User: The target is an inorganic diphosphatase from a Vulcanimicrobiota bacterium: MGKAQINPTNYDAIPTYVPHEKEKLVYAVIETPAQTRHKYAFDPAYGIMQLKQTLAEGLTWPYDYGFVPQTLAEDGDPTDVLVISDAPTISGCLLKARIIGAILLKKNGTINNRLIACLPRQEGVALKTDGFDEIKDVPKDTMDGIERFLVEYSEVEGNAIEYKGTCSRKKAFAMIEADRKRRKRAKKSS

The starting design is a 63-residue minibinder: MSEYERYLVGYIRRVKARIKAAKKAGKSKDPAIKKKAAIRESNLRMLLKILRRMLRNYREEHA

In silico complex, binder last:
Amino acid sequence: MGKAQINPTNYDAIPTYVPHEKEKLVYAVIETPAQTRHKYAFDPAYGIMQLKQTLAEGLTWPYDYGFVPQTLAEDGDPTDVLVISDAPTISGCLLKARIIGAILLKKNGTINNRLIACLPRQEGVALKTDGFDEIKDVPKDTMDGIERFLVEYSEVEGNAIEYKGTCSRKKAFAMIEADRKRRKRAKKSS
Amino acid sequence: MSEYERYLVGYIRRVKARIKAAKKAGKSKDPAIKKKAAIRESNLRMLLKILRRMLRNYREEHA
């Protein structure tokens, strides 16, 4: 091999918004799939998914959990997203996410919100989530299950959590745009 | 009582026990243990509130 360089995975090359779609979609990189006891997170220094922790017995991720590329949230990480679906994807999976709102949280006094999304509508394939445009369209037991998990997870981590409620799809997009601009400002300063 | 309702009732009982343990740990002379116990109690009380809401909603839906 001459001078070719094998580069680690660079999710920061993926744009925030999916181009040329009928509806507004964002990309999401899944770090931790649904139904696992493990938490995986992308390590940009090594360019690979890393097993970060194993949750307490009986505690599993209810939905796929990941991040929106080219964003920087107030907690210093990319914007987090939970993707409601009937089945897990895989760690490292890139998917198109249809944003329906966000869960508003503080963790140890710092804003630590979670976008809530669904898979895109597919021609010829009916998904249970096709009717969800806003969080109010999601069954109460589904949203309660997510809230329960987030509190249990924070208790296991030893983090103080404050659940502030939810917000509309429109406000969730405003949050994504704010985090995208924050990312751009941070890149210029480095 | 349905299997899910029984599950929630049992979960609530276990969370109440965890709250009691956290309160006891909060009497520690060690400031680090005391602080950790306070955070734990606060989170567990939030969890209890969520579980009670889930049980109430389930019962109303299946009454």

Where do they meet?

Model: The binder's second helix, helped by its first, lies against a largely acidic, helical surface. There the target presents Asp144, Glu147, Glu152 and Glu155, along with Lys140, Arg148 and Val151, and nearby Ala160 and Ile161. All mutations are in the binder, and residues numbered above 63 are the target's. Every structure and change in binding here is computed, with no measurement to confirm it.

User: What do N43F and L44M do? Both original residues rest against Glu155, and Asn43 hydrogen bonds to the backbone of Asn159 and Ile161.

Model: Predicted affinity is far lower than for the starting design, and no reliable binding pose emerges. Phenylalanine cannot make asparagine's hydrogen bonds, a plausible cause, though Met44 may contribute.

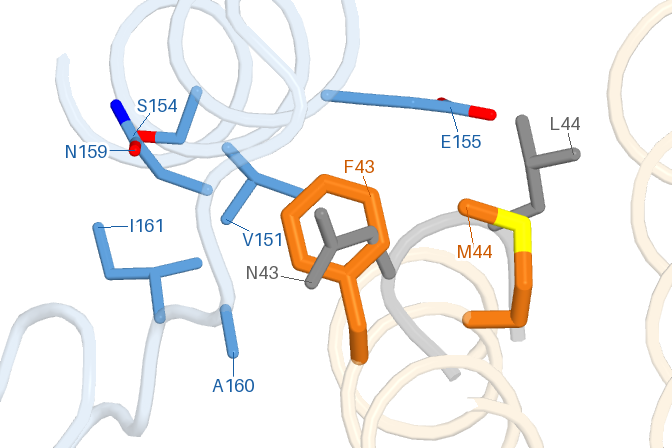
N43F and L44M near Glu155, Asn159 and Ile161, with old side chains gray, new ones orange and target residues blue. In every panel, a dashed line is a polar contact in that particular model; the discussion ignores those that don't recur across predictions.

User: What about Y11F, L44S and N57Q? Tyr11 hydrogen bonds to Arg148 and Glu152, Leu44 contacts Glu155, and Asn57 grazes Asp144.

Model: The candidate is inferior by the score. Phe11 rests on Glu152 without hydrogen bonding, Ser44 has no stable contact, and Gln57 reaches Lys140. Binder Arg18 also loses its salt bridge to Glu152. Removing the hydroxyl and shortening residue 44 may both cost something.

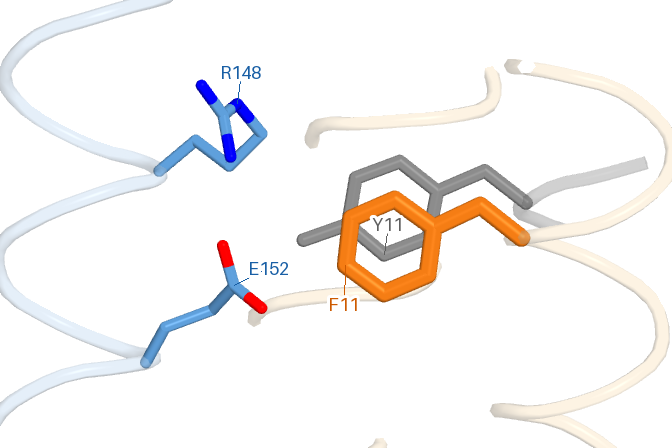
Y11F beside Arg148 and Glu152.

User: Ile50 lies against Glu147, Arg148 and Val151, and Met54 against Asp144. How do I50S and M54V fare?

Model: They are computed to be unfavorable, and the binder's placement becomes uncertain. Charged side chains have nonpolar stems, which the smaller replacements probably cover less well.

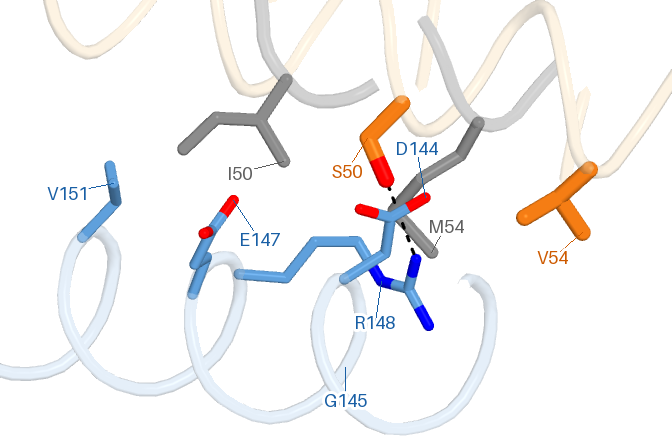
I50S and M54V with Asp144, Glu147, Arg148 and Val151.

User: And N43Q with L44K, replacing the backbone-binding asparagine and the leucine on Glu155?

Model: Predicted affinity decreases sharply, with no dependable pose. Glutamine keeps the amide but extends it, perhaps too far for the backbone bonds. Lysine's charge suits Glu155 in principle, but its own effect is not isolated.

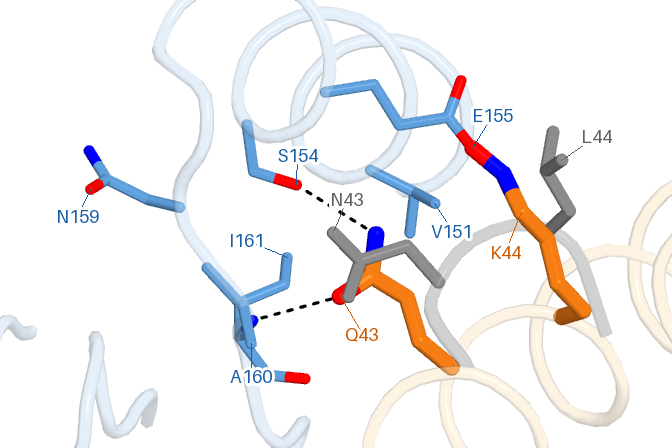
N43Q and L44K near Glu155, Asn159 and Ile161.

User: Arg18 forms salt bridges with Glu152 and Glu155, Asn43 binds the target backbone, and Leu51 touches Arg148. What follows from R18N, N43I and L51F?

Model: This candidate is far inferior by the score and has no well-defined pose. It removes both a complementary charge and a hydrogen-bonding amide while adding bulk near Arg148, and any of these could be responsible.

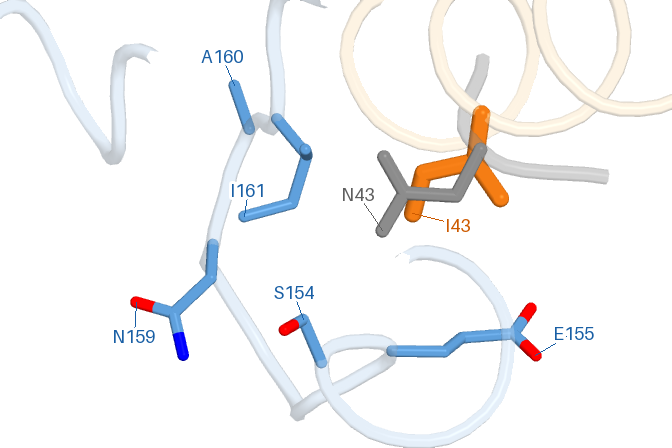
N43I beside Glu155, Asn159 and Ile161.

User: What happens with Y11E and R53S? Tyr11 bonds to Arg148 and Glu152, while Arg53 pairs with Asp144 and Glu147.

Model: Predicted affinity is lower. Glu11 forms a salt bridge with Arg148 but sits near the like-charged Glu152, and the Arg18 bridge to Glu152 disappears. Ser53 hydrogen bonds to Lys140 and Asp144. Repulsion and lost charge pairs likely outweigh the new bonds.

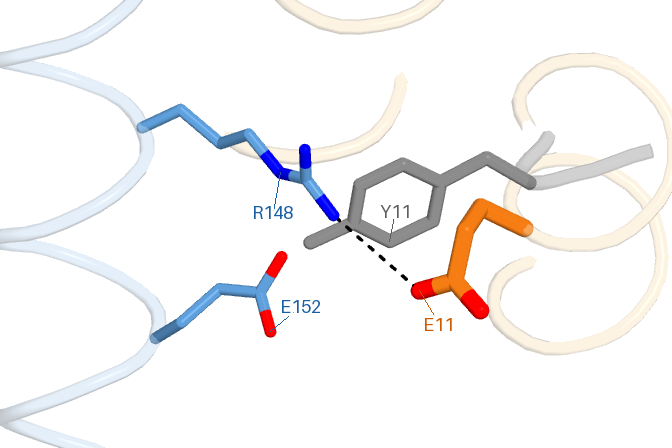
Y11E with Arg148 and Glu152.

User: Ile39 contacts Ala160, and Arg40 lies along Glu155 in a salt bridge. What about I39L and R40Y?

Model: The pair is computed to be strongly unfavorable, leaving no trustworthy pose. Tyrosine cannot replace arginine's charge, which seems the larger disruption, although leucine's different branching could also matter.

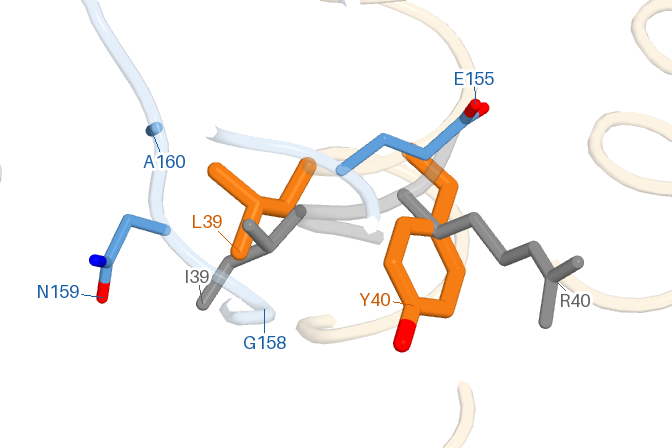
I39L and R40Y near Glu155 and Ala160.

User: How about R18N and L44P? Both original residues contact Glu155, and Arg18 also reaches Glu152.

Model: Predicted affinity decreases greatly, and the complex cannot be modelled with confidence. Asparagine is short and neutral, while proline lacks the backbone NH a helix needs and may distort the main binding helix.

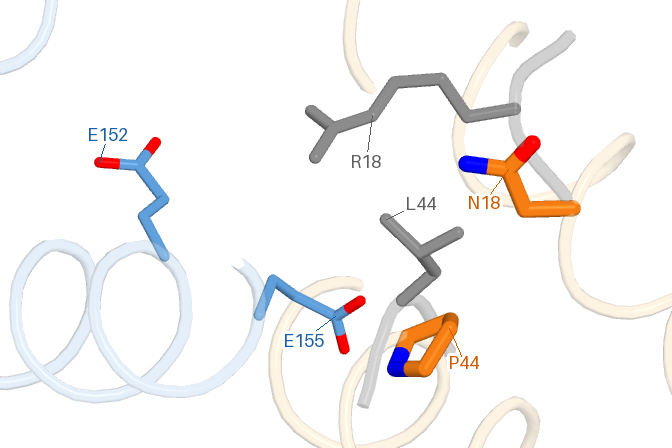
R18N and L44P with Glu152 and Glu155.

User: Leu47 lies on Arg148 and Glu152, Leu51 on Arg148, and Arg53 pairs with Asp144 and Glu147. What do L47E, L51I and R53A do?

Model: They are far inferior by the score, with no settled pose. A likely problem is placing a carboxylate in a packed position near Glu152, while alanine also gives up the salt bridges.

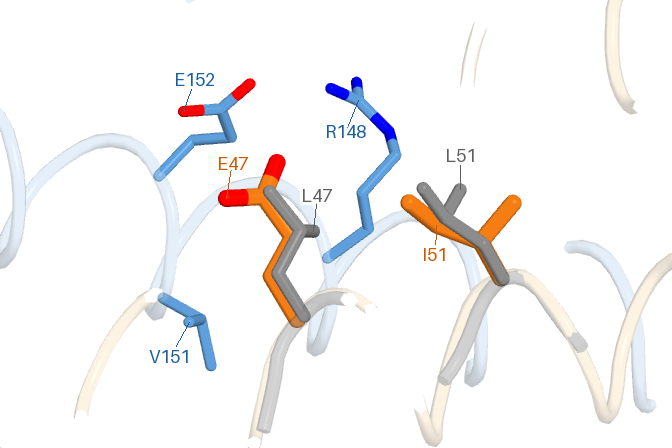
L47E and L51I, overlaid on the earlier design's pose, near Arg148, Val151 and Glu152.

User: What of N43Y and R53K, changing the asparagine on the target backbone and the arginine on Asp144 and Glu147?

Model: Predicted affinity is much lower, and the pose is unreliable. Lysine preserves the charge, so suspicion falls more on the bulky tyrosine, though neither mutation appears alone.

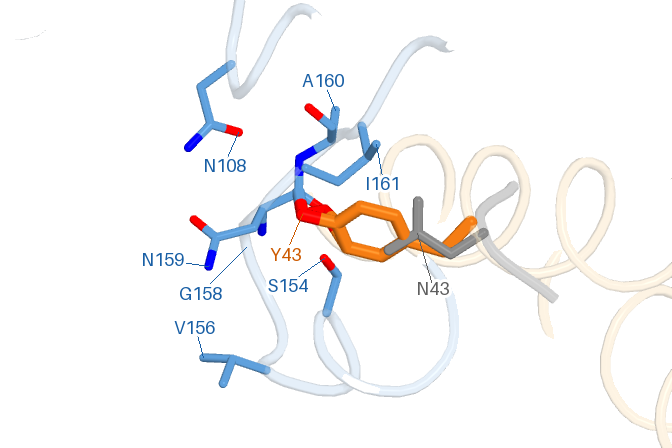
N43Y near Ser154, Asn159 and Ile161.

User: And R18Y with N43W, where Arg18 pairs with Glu152 and Glu155 and Asn43 bonds to Asn159 and Ile161?

Model: These are computed to be highly unfavorable, without a credible pose. The rings probably reproduce neither arginine's charge pairing nor asparagine's compact fit. The starting sequence remains the best design so far.

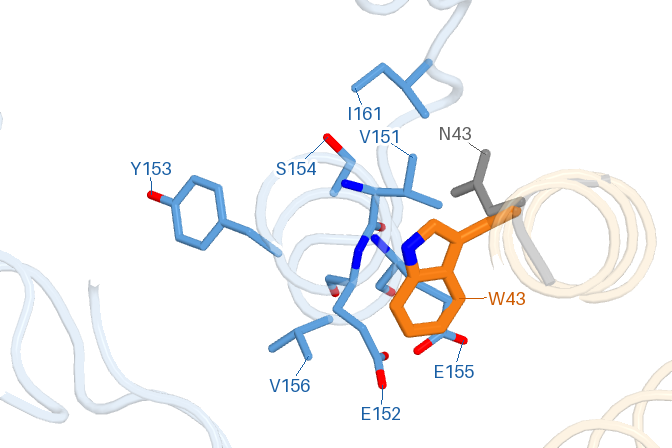
N43W, overlaid on the earlier design's pose, near Val151, Glu155 and Ile161.

User: Arg14 and Ala21, on the first helix, make no lasting contact with the target. What do R14E and A21E do?

Model: Predicted affinity increases, and both carry forward in the new best design so far. Neither glutamate engages the target, while Tyr11 loses Arg148 and Arg18 loses Glu152, so the contacts do not explain the gain. Glutamates might stabilize this lysine- and arginine-rich helix.

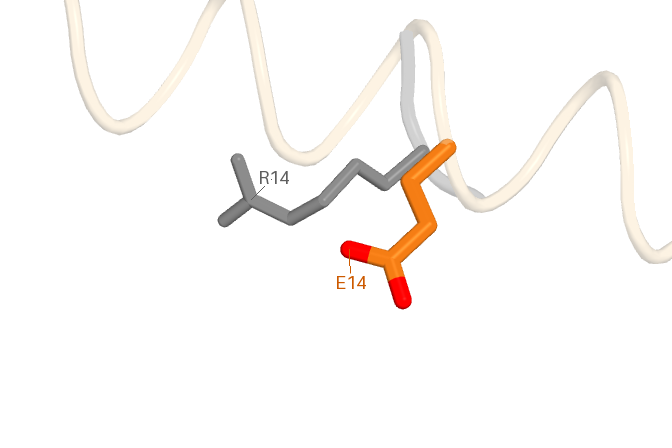
R14E, with no target residue close enough to show.

User: Ser42 has no steady partner on the target, and Met46 rests on Val151 and Ile161. What about S42K and M46L?

Model: The candidate is superior by the score, so both are kept. Lys42 brushes Tyr163, and Leu46 lightly touches Glu147 and Val151. In the binder, Ile39 gains Glu162, Tyr7 bonds to Arg148, and Asn43 gains Val151 while losing its Asn159 bond. Leu47 loses Glu152 and Ile50 loses Val151. The helix may settle into a better fit, but neither mutation can be credited individually.

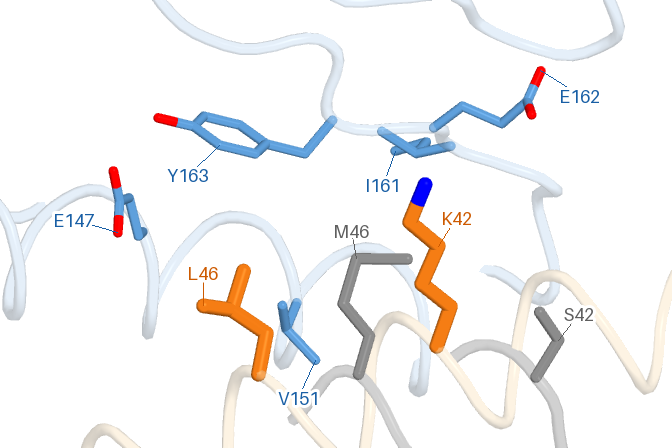
M46L and S42K with Glu147, Val151, Ile161 and Tyr163.

User: How do G10Q and I33E fare? Neither original residue has a stable target contact.

Model: Predicted affinity is essentially unchanged from the best design so far, and the pair is not kept. Both new side chains also stay off the target, which fits the outcome.

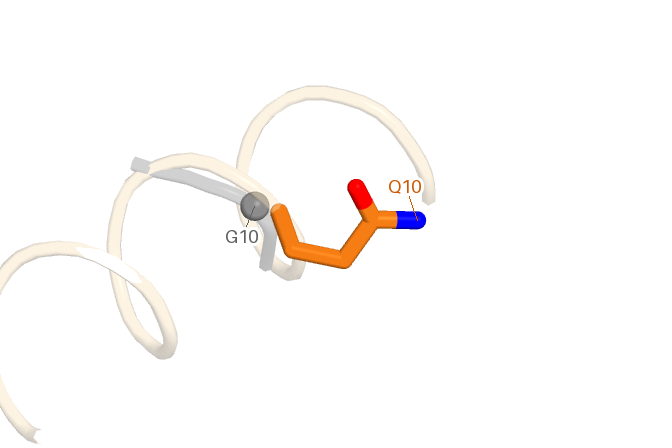
G10Q, with no target residue within drawing range.

User: Arg40 pairs with Glu155, Leu47 now lies on Arg148 and Val151, and Leu51 touches Arg148. What follows from R40I, L47I and L51Y?

Model: Predicted affinity decreases steeply, and no convincing pose remains. Isoleucine cannot form the salt bridge, and the altered shapes at 47 and 51 may disturb packing around Arg148.

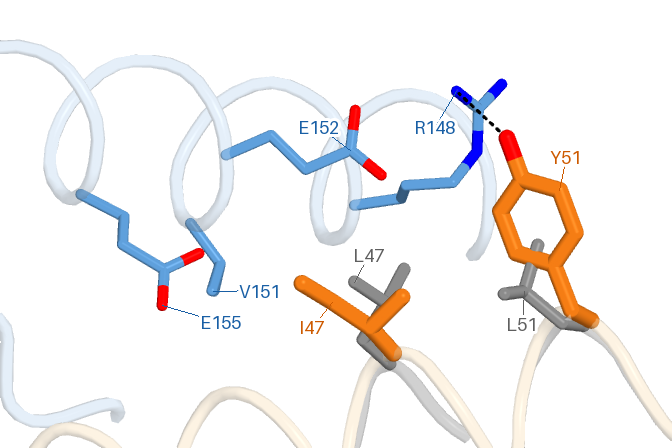
L47I and L51Y near Arg148, Val151 and Glu152.

User: What about K42V and L47V, given that Lys42 skims Tyr163 and Leu47 covers Arg148 and Val151?

Model: This candidate is far inferior by the score, and its position on the target is uncertain. Valine may be too short to fill Leu47's place, and its branching near the backbone suits a helix poorly at either position.

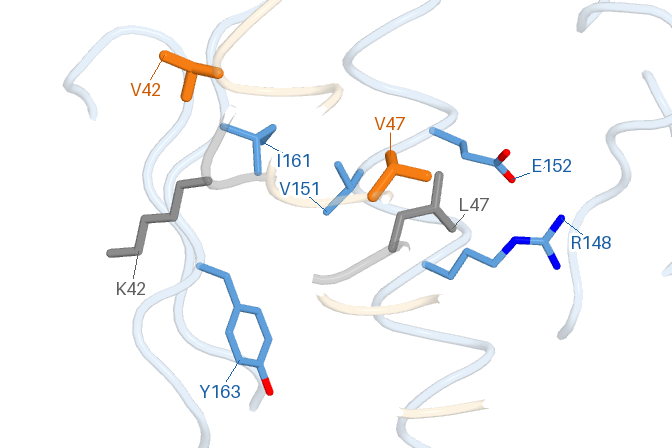
L47V and K42V near Arg148, Val151 and Tyr163.

User: Ser28, in the binder's loop, and Ile33 make no persistent target contact, while Leu51 touches Arg148. What do S28T, I33E and L51V do?

Model: They are computed to be favorable, and all three carry forward. None of the new residues steadily touches the target. Tyr11, however, again packs against and bonds to Arg148, Tyr7 lets go of it, and Arg18 regains Glu152. The smaller valine may give Arg148 room to meet Tyr11, though the other mutations could contribute.

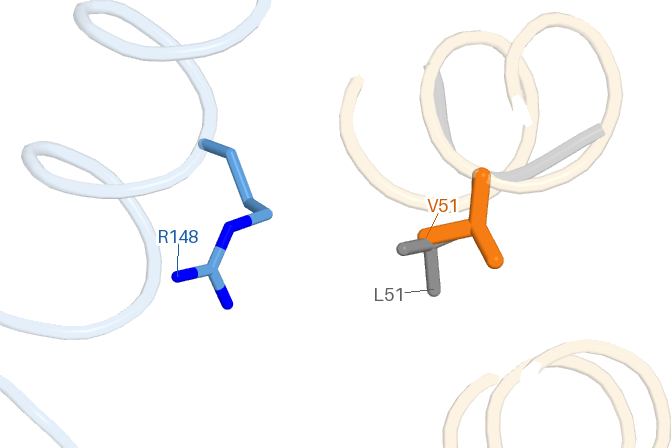
L51V beside Arg148.

User: And L44R with I50A? Leu44 rests on Glu155, and Ile50 now spans Asp144, Glu147 and Arg148.

Model: Predicted affinity is far lower, with no secure pose. Alanine probably leaves a gap, and arginine, despite complementing Glu155, may crowd the binder's Arg18 and Arg40.

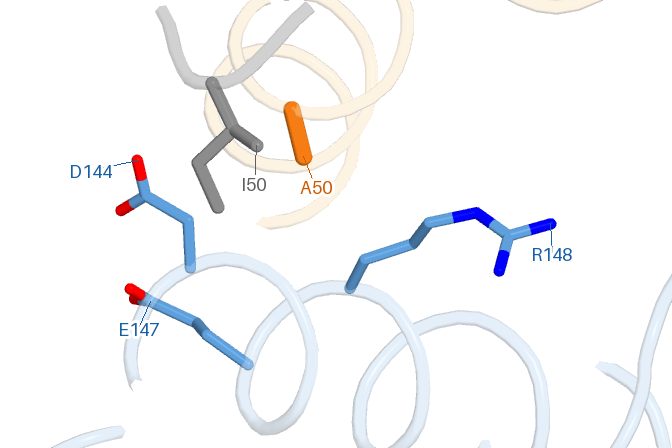
I50A with Asp144, Glu147 and Arg148.

User: Which design comes out best overall?

Model: It combines R14E, A21E, S28T, I33E, S42K, M46L and L51V, has a confidently modelled interface, and is far superior to the start by the score: MSEYERYLVGYIREVKARIKEAKKAGKTKDPAEKKKAAIREKNLRLLLKIVRRMLRNYREEHA

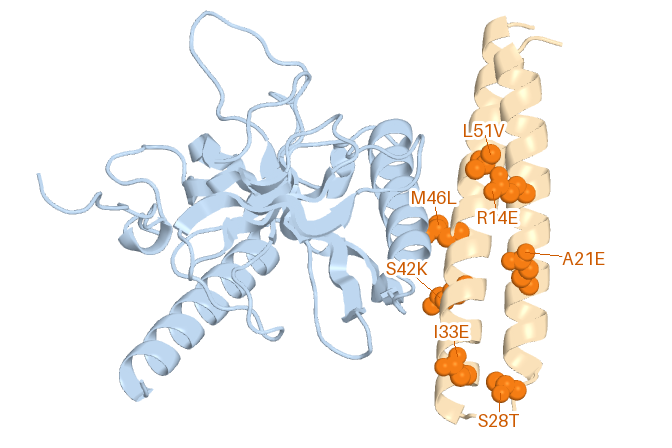
The final complex, with the target pale blue, the binder pale orange and the mutated side chains as orange spheres.

User: What does this target want from a binder?

Model: The predictions favor positive charges facing its acidic residues: binder Arg18 at Glu152 and Glu155, Arg40 at Glu155, and Arg53 at Asp144, despite nearby Lys140. They favor a neutral hydrogen-bonding ring, Tyr11, at Arg148 and Glu152, and a small amide, Asn43, at the backbone of Ile161. Nonpolar side chains complete the interface: Ile39 on Ala160 and Glu162, Leu44 on Glu155, Leu47 on Arg148, Val151 and Glu152, and Ile50 on Asp144, Glu147 and Arg148.

They disfavor replacing Asn43, removing those arginines, shrinking or charging the packing residues at 44, 47 and 50, and putting proline in the binding helix. Because mutations always come in groups, each preference is an inference. The predicted gains come from changes at the rim or away from the target, with the central residues left in place.